Q: The target is a TonB C-terminal domain-containing protein from Marinobacter similis, with this sequence: MASKAQQQSTGRASQERAGGTRGDAKSYFAKLMAWLHQHKDYPPELKKEKVQGVVVIKFSINQRGEVISASIKTGSGHASLDQAALDMLERANPVPPIPEAMARERLTLAIPVEYSLITR

The starting nanobody is: QVQLQESGGGLVQAGGSLRLSCAASGYTVSTYTMGWYRQAPGKEREFVAAISRGGLPFYADSVKGRFTISRDNAKNTVYLQMNSLKPEDTAVYYCAALDTRRKYRIYWGQGTQVTVSS

A: All structures and binding changes here are computed, and none has been confirmed by measurement.

Q: Numbering each chain sequentially, the first round mutates the binder from S to Y at position 52, in CDR2. The serine hydrogen-bonds to and rests against target E90. What happens?

A: The mutation is predicted to be severely damaging, and no reliable complex emerges. The large, rigid ring probably does not fit beside target E90.

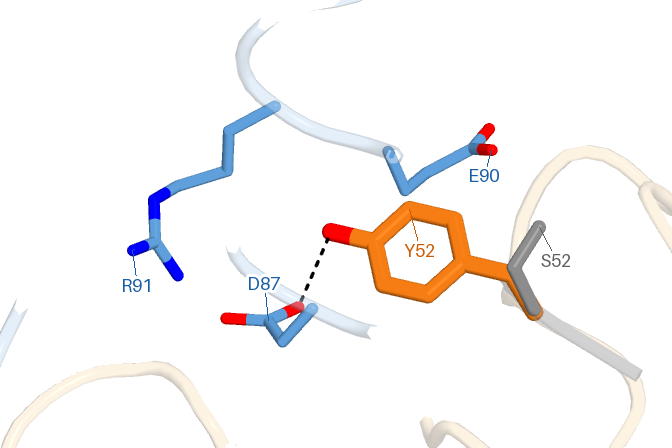
S to Y at position 52 near target D87, E90 and R91, with the old side chain gray, the new one orange and target residues blue. The close-ups each come from a single predicted structure, whose polar contacts are dashed; the text goes by what most predictions agree on, which may be fewer bonds.

Q: Next come F to Y at position 58, Y to Q at 59 and I to N at 106. Binder F58 lies against target A70, L86 and L89, binder Y59 pairs backbones with target A70 and I72, and binder I106 touches target A79 and S80.

A: Computed binding goes down sharply, with no dependable pose. Polar groups may suit the largely nonpolar contacts poorly, though no single mutation can be blamed.

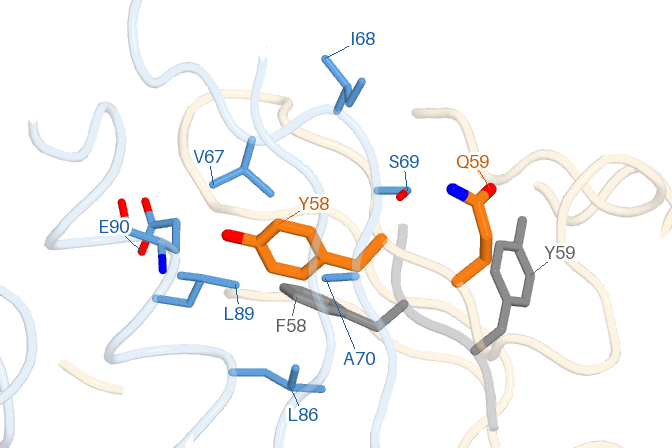
F to Y at position 58 and Y to Q at 59, with target A70, L86 and L89.

Q: What about T to A at position 33, K to G at 103 and I to V at 106? Binder T33 grazes target Q83 and D87, binder K103 leans on target E45, and binder I106 meets target A79 and S80.

A: The set is predicted to be neutral, so the starting design stays. Alanine settles against target Q83, glycine only brushes target E45 and L46, and valine keeps isoleucine's partners. Small gains and losses may cancel.

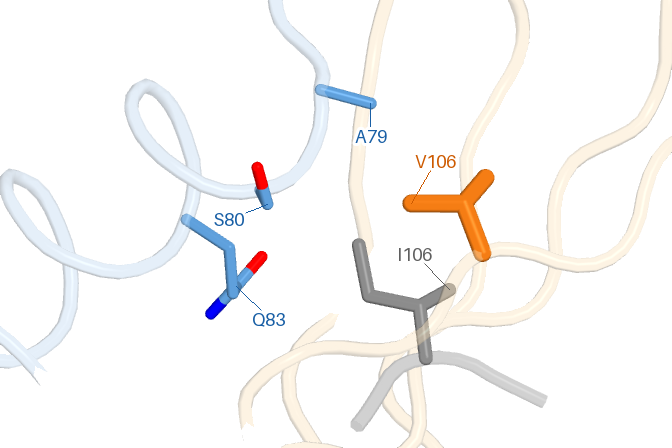
I to V at position 106, with target A79, S80 and Q83.

Q: And T to R at position 100, in CDR3, where threonine hardly reaches target D87?

A: This is predicted to bind more tightly and becomes the running best. Arginine forms a salt bridge with target D87 and lies against target R91. The bridge probably outweighs repulsion between the neighboring positive charges.

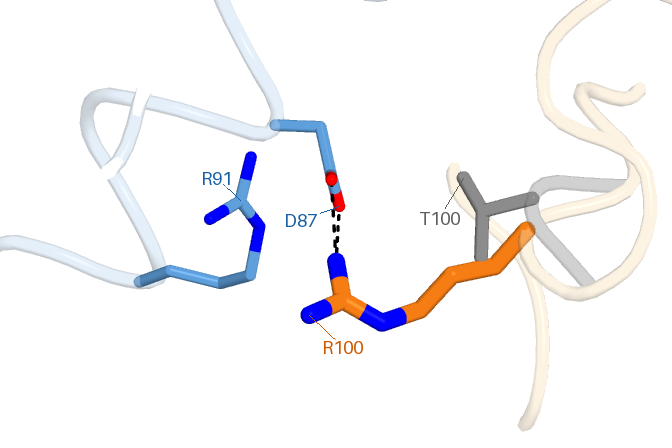
T to R at position 100, with target D87 and R91.

Q: Now take R to N at position 53, P to R at 57 and Y to F at 59. Binder R53 has a salt bridge to target D87 and a backbone hydrogen bond to target E90. Binder P57 skims target A70, and binder Y59 pairs with the target's backbone.

A: They are predicted to be tolerated, without gain, and are not kept. Asparagine has no lasting contact, the new arginine only skims target A70, and phenylalanine preserves the backbone pairing, which needs no hydroxyl. Binder R100 now also presses on target D87, and binder L56 on target E90, perhaps compensating.

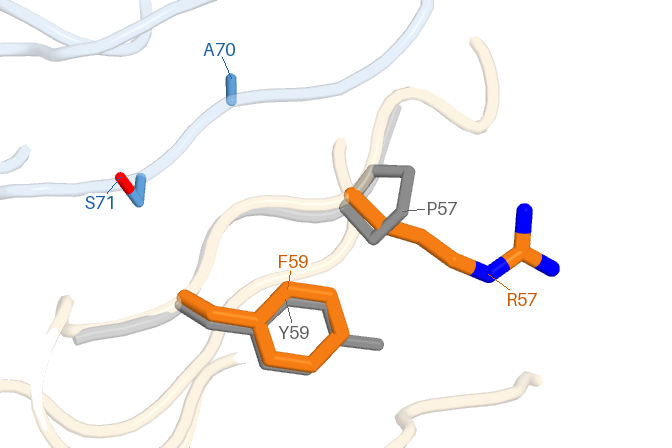
Y to F at position 59 and P to R at 57, with target A70 and S71.

Q: What if R to N at position 53 accompanies G to M at 54 and R to M at 100? Both arginines bridge to target D87, and the glycine's backbone hydrogen-bonds to target E90.

A: The calculation strongly disfavors this and finds no convincing pose. Target D87 loses its positive partners, and methionine may strain the CDR2 turn. Either could be responsible.

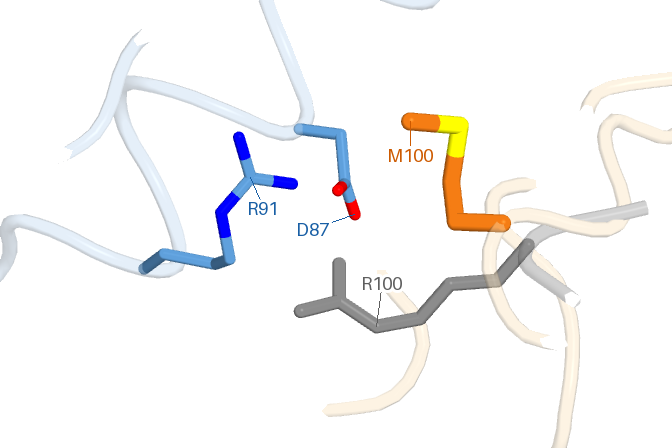
R to M at position 100, with target D87 and R91.

Q: How about T to Y at position 33, A to Y at 50 and S to R at 52? The threonine lightly touches target Q83, D87 and E90, the alanine grazes target Q83 and L86, and the serine hydrogen-bonds to target E90.

A: They are predicted to be highly deleterious, leaving the binding arrangement uncertain. So much added bulk probably crowds the target's helix, despite arginine's suitable charge.

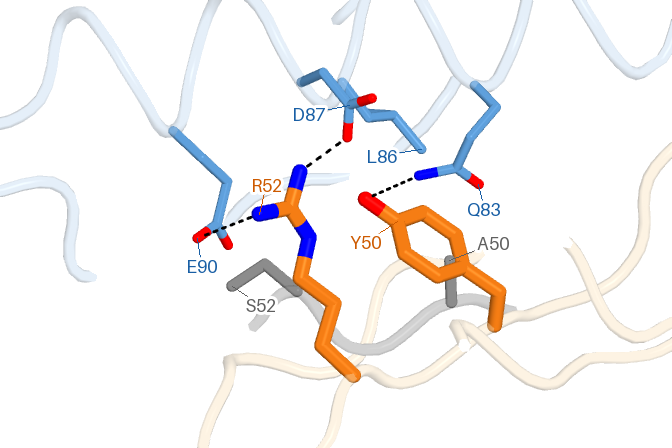
S to R at position 52 and A to Y at 50, with target Q83, L86, D87 and E90.

Q: The next round has A to T at position 50, F to I at 58 and Y to M at 104. The alanine sits near target Q83 and L86, the phenylalanine covers target A70, L86 and L89, and the tyrosine rests on target P43 and P44.

A: This variant is predicted to bind far more weakly and has no trustworthy pose. Losing broad aromatic surfaces could explain it, as could crowding at binder position 50.

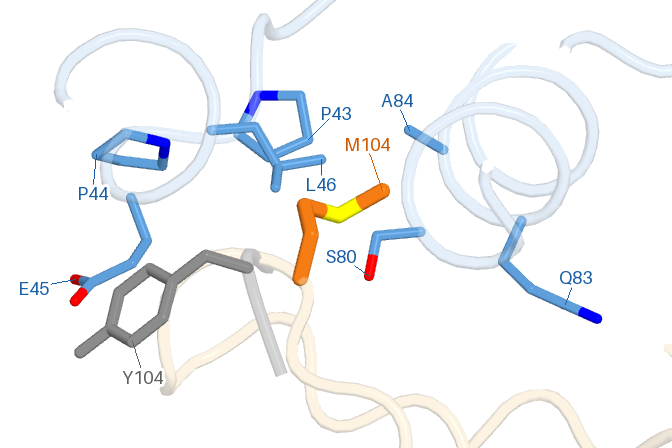
Y to M at position 104, overlaid on the earlier design's pose, with target P43, P44, S80, Q83 and A84.

Q: What does K to G at position 103 do alone? In the running best, the lysine only brushes target P43.

A: It is predicted to be neutral and is not adopted. Glycine makes faint contact with target P43, P44 and E45, and the lysine apparently contributes little.

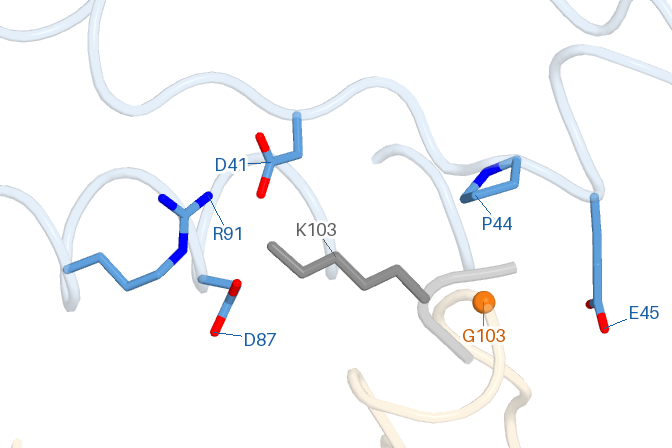
K to G at position 103, with target D41, P44 and E45.

Q: Consider R to N at position 53, F to I at 58 and L to Q at 98. The arginine bonds with target D87 and E90, the phenylalanine covers target A70, L86 and L89, and the leucine touches target Q83.

A: Computed binding goes down. Asparagine keeps only the backbone bond to target E90, and glutamine still meets target Q83. Isoleucine touches target A70, S71 and L86 but misses L89, while binder S52 and G54 lose their hydrogen bonds to target E90. A poorer fit at binder position 58 may unsettle CDR2.

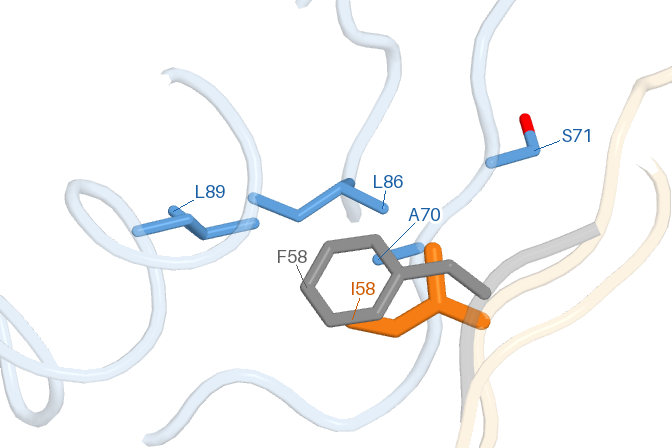
F to I at position 58, with target A70, S71, L86 and L89.

Q: Suppose F to I at position 58 joins K to L at 103 and Y to R at 104. The phenylalanine sits on target A70, L86 and L89, the lysine grazes target P43, and the tyrosine lies against target P43 and P44.

A: The combination is predicted to be very damaging, with no credible complex. The same aromatic pair is removed again, which suggests, without proving, that at least one ring matters.

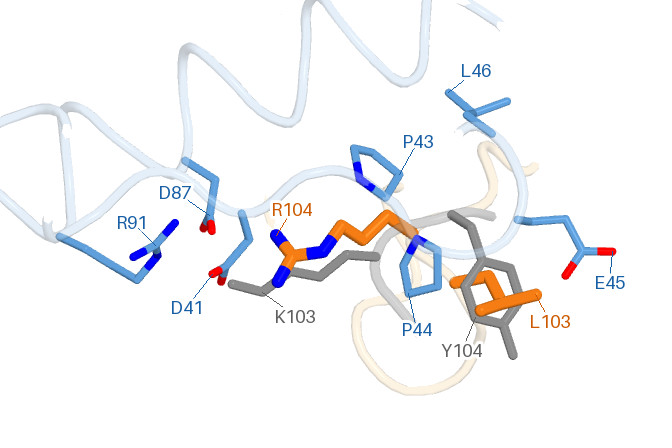
Y to R at position 104 and K to L at 103, overlaid on the earlier design's pose, with target P43, P44, D87 and R91.

Q: And G to N at position 54, L to M at 56 and F to L at 58? The glycine's backbone bonds to target E90, the leucine touches target V67, and the phenylalanine contacts target A70, L86 and L89.

A: These are heavily disfavored by the calculation, and the pose is unresolved. Nonpolar character alone may not suffice at binder positions 56 and 58, or the turn may need its glycine.

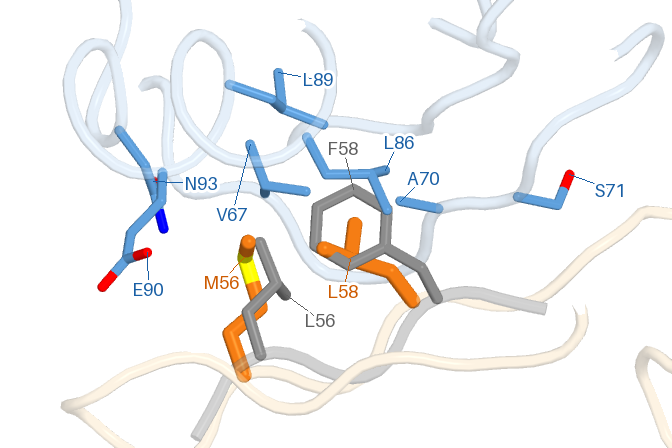
F to L at position 58 and L to M at 56, with target V67, A70, L86 and L89.

Q: Next are R to P at position 53, P to I at 57 and K to G at 103. The arginine bonds with target D87 and E90, the proline skims target A70, and the lysine skims target P43.

A: They are predicted to be advantageous, and all enter the running best. The new residues touch the target only lightly, although binder L56 gains contact with target E90. Contacts hardly explain the gain. Since the glycine alone is predicted to be neutral, a better CDR2 shape is a plausible cause.

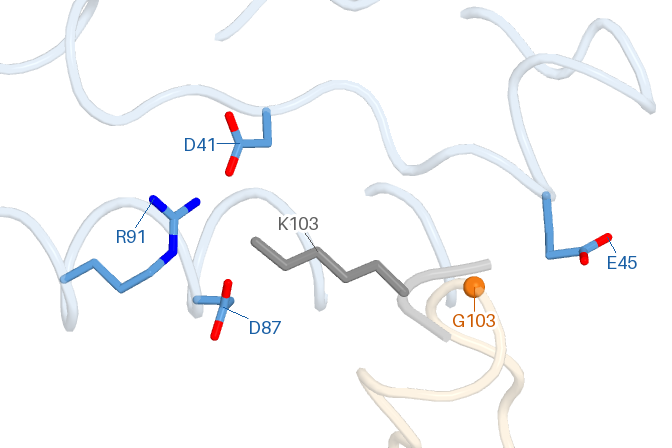
K to G at position 103, with target D41, E45, D87 and R91.

Q: What follows from Y to P at position 104, R to H at 105 and I to L at 106? The tyrosine now lies on target P43, A84 and D87, hydrogen-bonding to the last. The arginine grazes target E45, and the isoleucine meets target A79, S80 and Q83.

A: This design is predicted to bind more weakly. Histidine hydrogen-bonds to target E45 and leucine keeps isoleucine's partners, but proline touches just target D41 and P43. Losing tyrosine's reach to the helix is the likeliest cost.

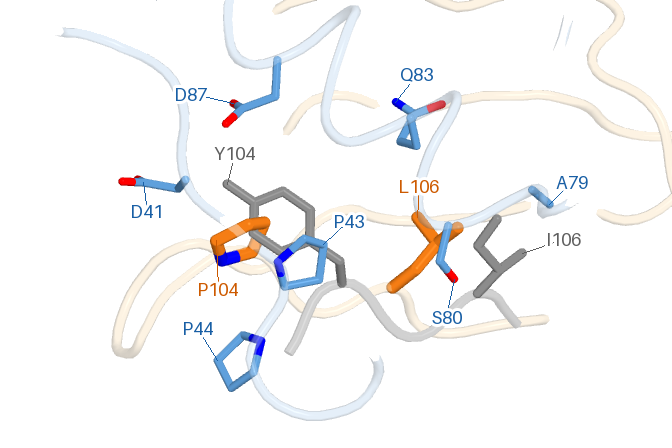
Y to P at position 104 and I to L at 106, with target D41, P43, A79, S80, Q83 and D87.

Q: How does G to P at position 103 fare? The glycine lightly touches target P43, E45 and L46.

A: It is predicted to be deleterious. Proline only brushes target E45, and binder Y104 loses its hydrogen bond to target D87. The constrained backbone probably misplaces that tyrosine.

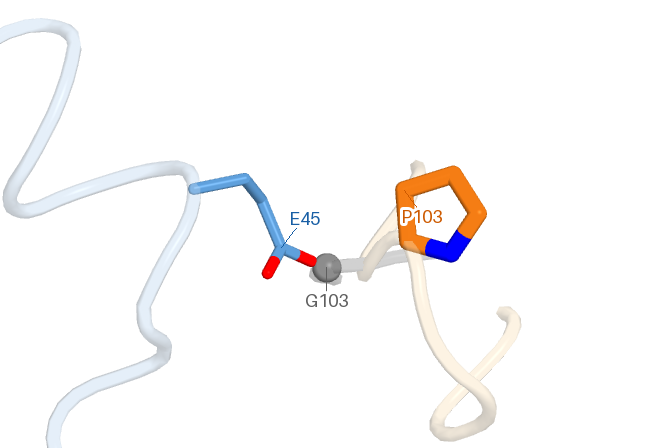
G to P at position 103, with target E45.

Q: And A to P at position 50, where alanine has slight contact with target Q83 and L86?

A: Computed binding goes down steeply, and no pose is reliable. Proline may distort the strand leading into CDR2, or simply need more room than alanine.

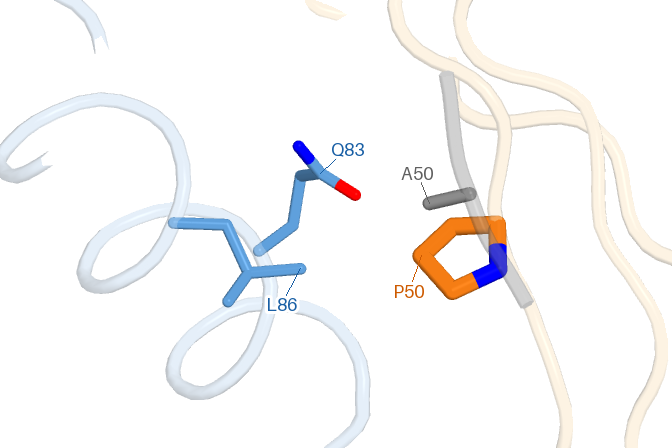
A to P at position 50, with target Q83 and L86.

Q: Take T to P at position 28, S to L at 52 and L to A at 98. The threonine has no persistent target contact, the serine hydrogen-bonds to target E90, and the leucine rests on target Q83.

A: Together they are predicted to be beneficial and become the running best. Proline stays clear of the target, alanine still touches target Q83, and the new leucine nestles against target L86 and E90. The backbones of binder G55 and L56 gain hydrogen bonds to target E90, though binder I106 leaves target S80 and binder W108 leaves target A79. Leucine may fill space that tyrosine or arginine would overfill, but its contribution is not isolated.

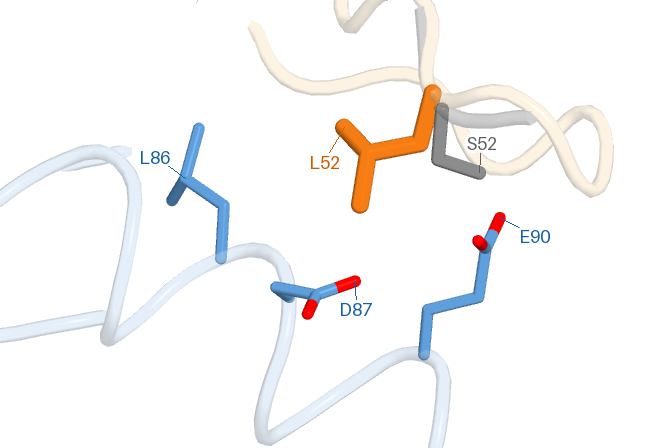
S to L at position 52, with target L86, D87 and E90.

Q: Which design is best overall?

A: That last one, which has a confidently modelled interface and is predicted to bind far more tightly than the start: QVQLQESGGGLVQAGGSLRLSCAASGYPVSTYTMGWYRQAPGKEREFVAAILPGGLIFYADSVKGRFTISRDNAKNTVYLQMNSLKPEDTAVYYCAAADRRRGYRIYWGQGTQVTVSS

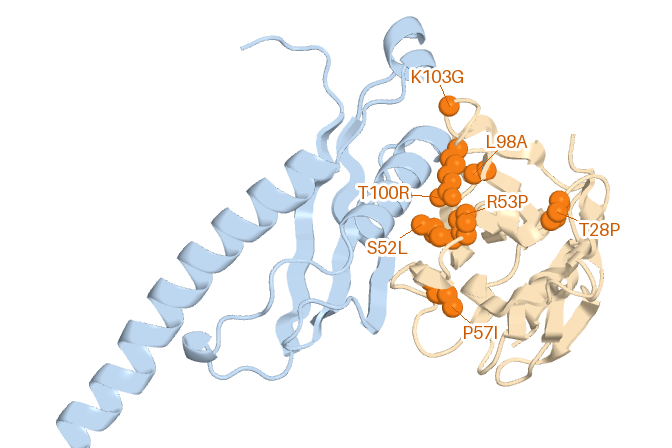
The whole final complex, with the target pale blue, the binder pale orange and side chains that differ from the start as orange spheres.

Q: What does this target want from a binder?

A: The predictions favor nonpolar cover for target V67, I72, L86 and L89, supplied by binder F47, L52, L56 and F58. Binder Y59 pairs backbones with target A70 and I72, a role phenylalanine can also fill. Target E90 takes backbone hydrogen bonds from binder G54, G55 and L56.

Along the same helix, target D87 suits a positive partner, binder R100, and a hydrogen-bonding aromatic, binder Y104, which also reaches target P43. Binder Y37 hydrogen-bonds to target Q83 and joins binder I106 against target A79.

The predictions argue against very large side chains at binder position 52 and proline at 50 or 103. They also favor keeping binder A50, G54, F58 and Y104, although the evidence for the last three comes only from combined mutations.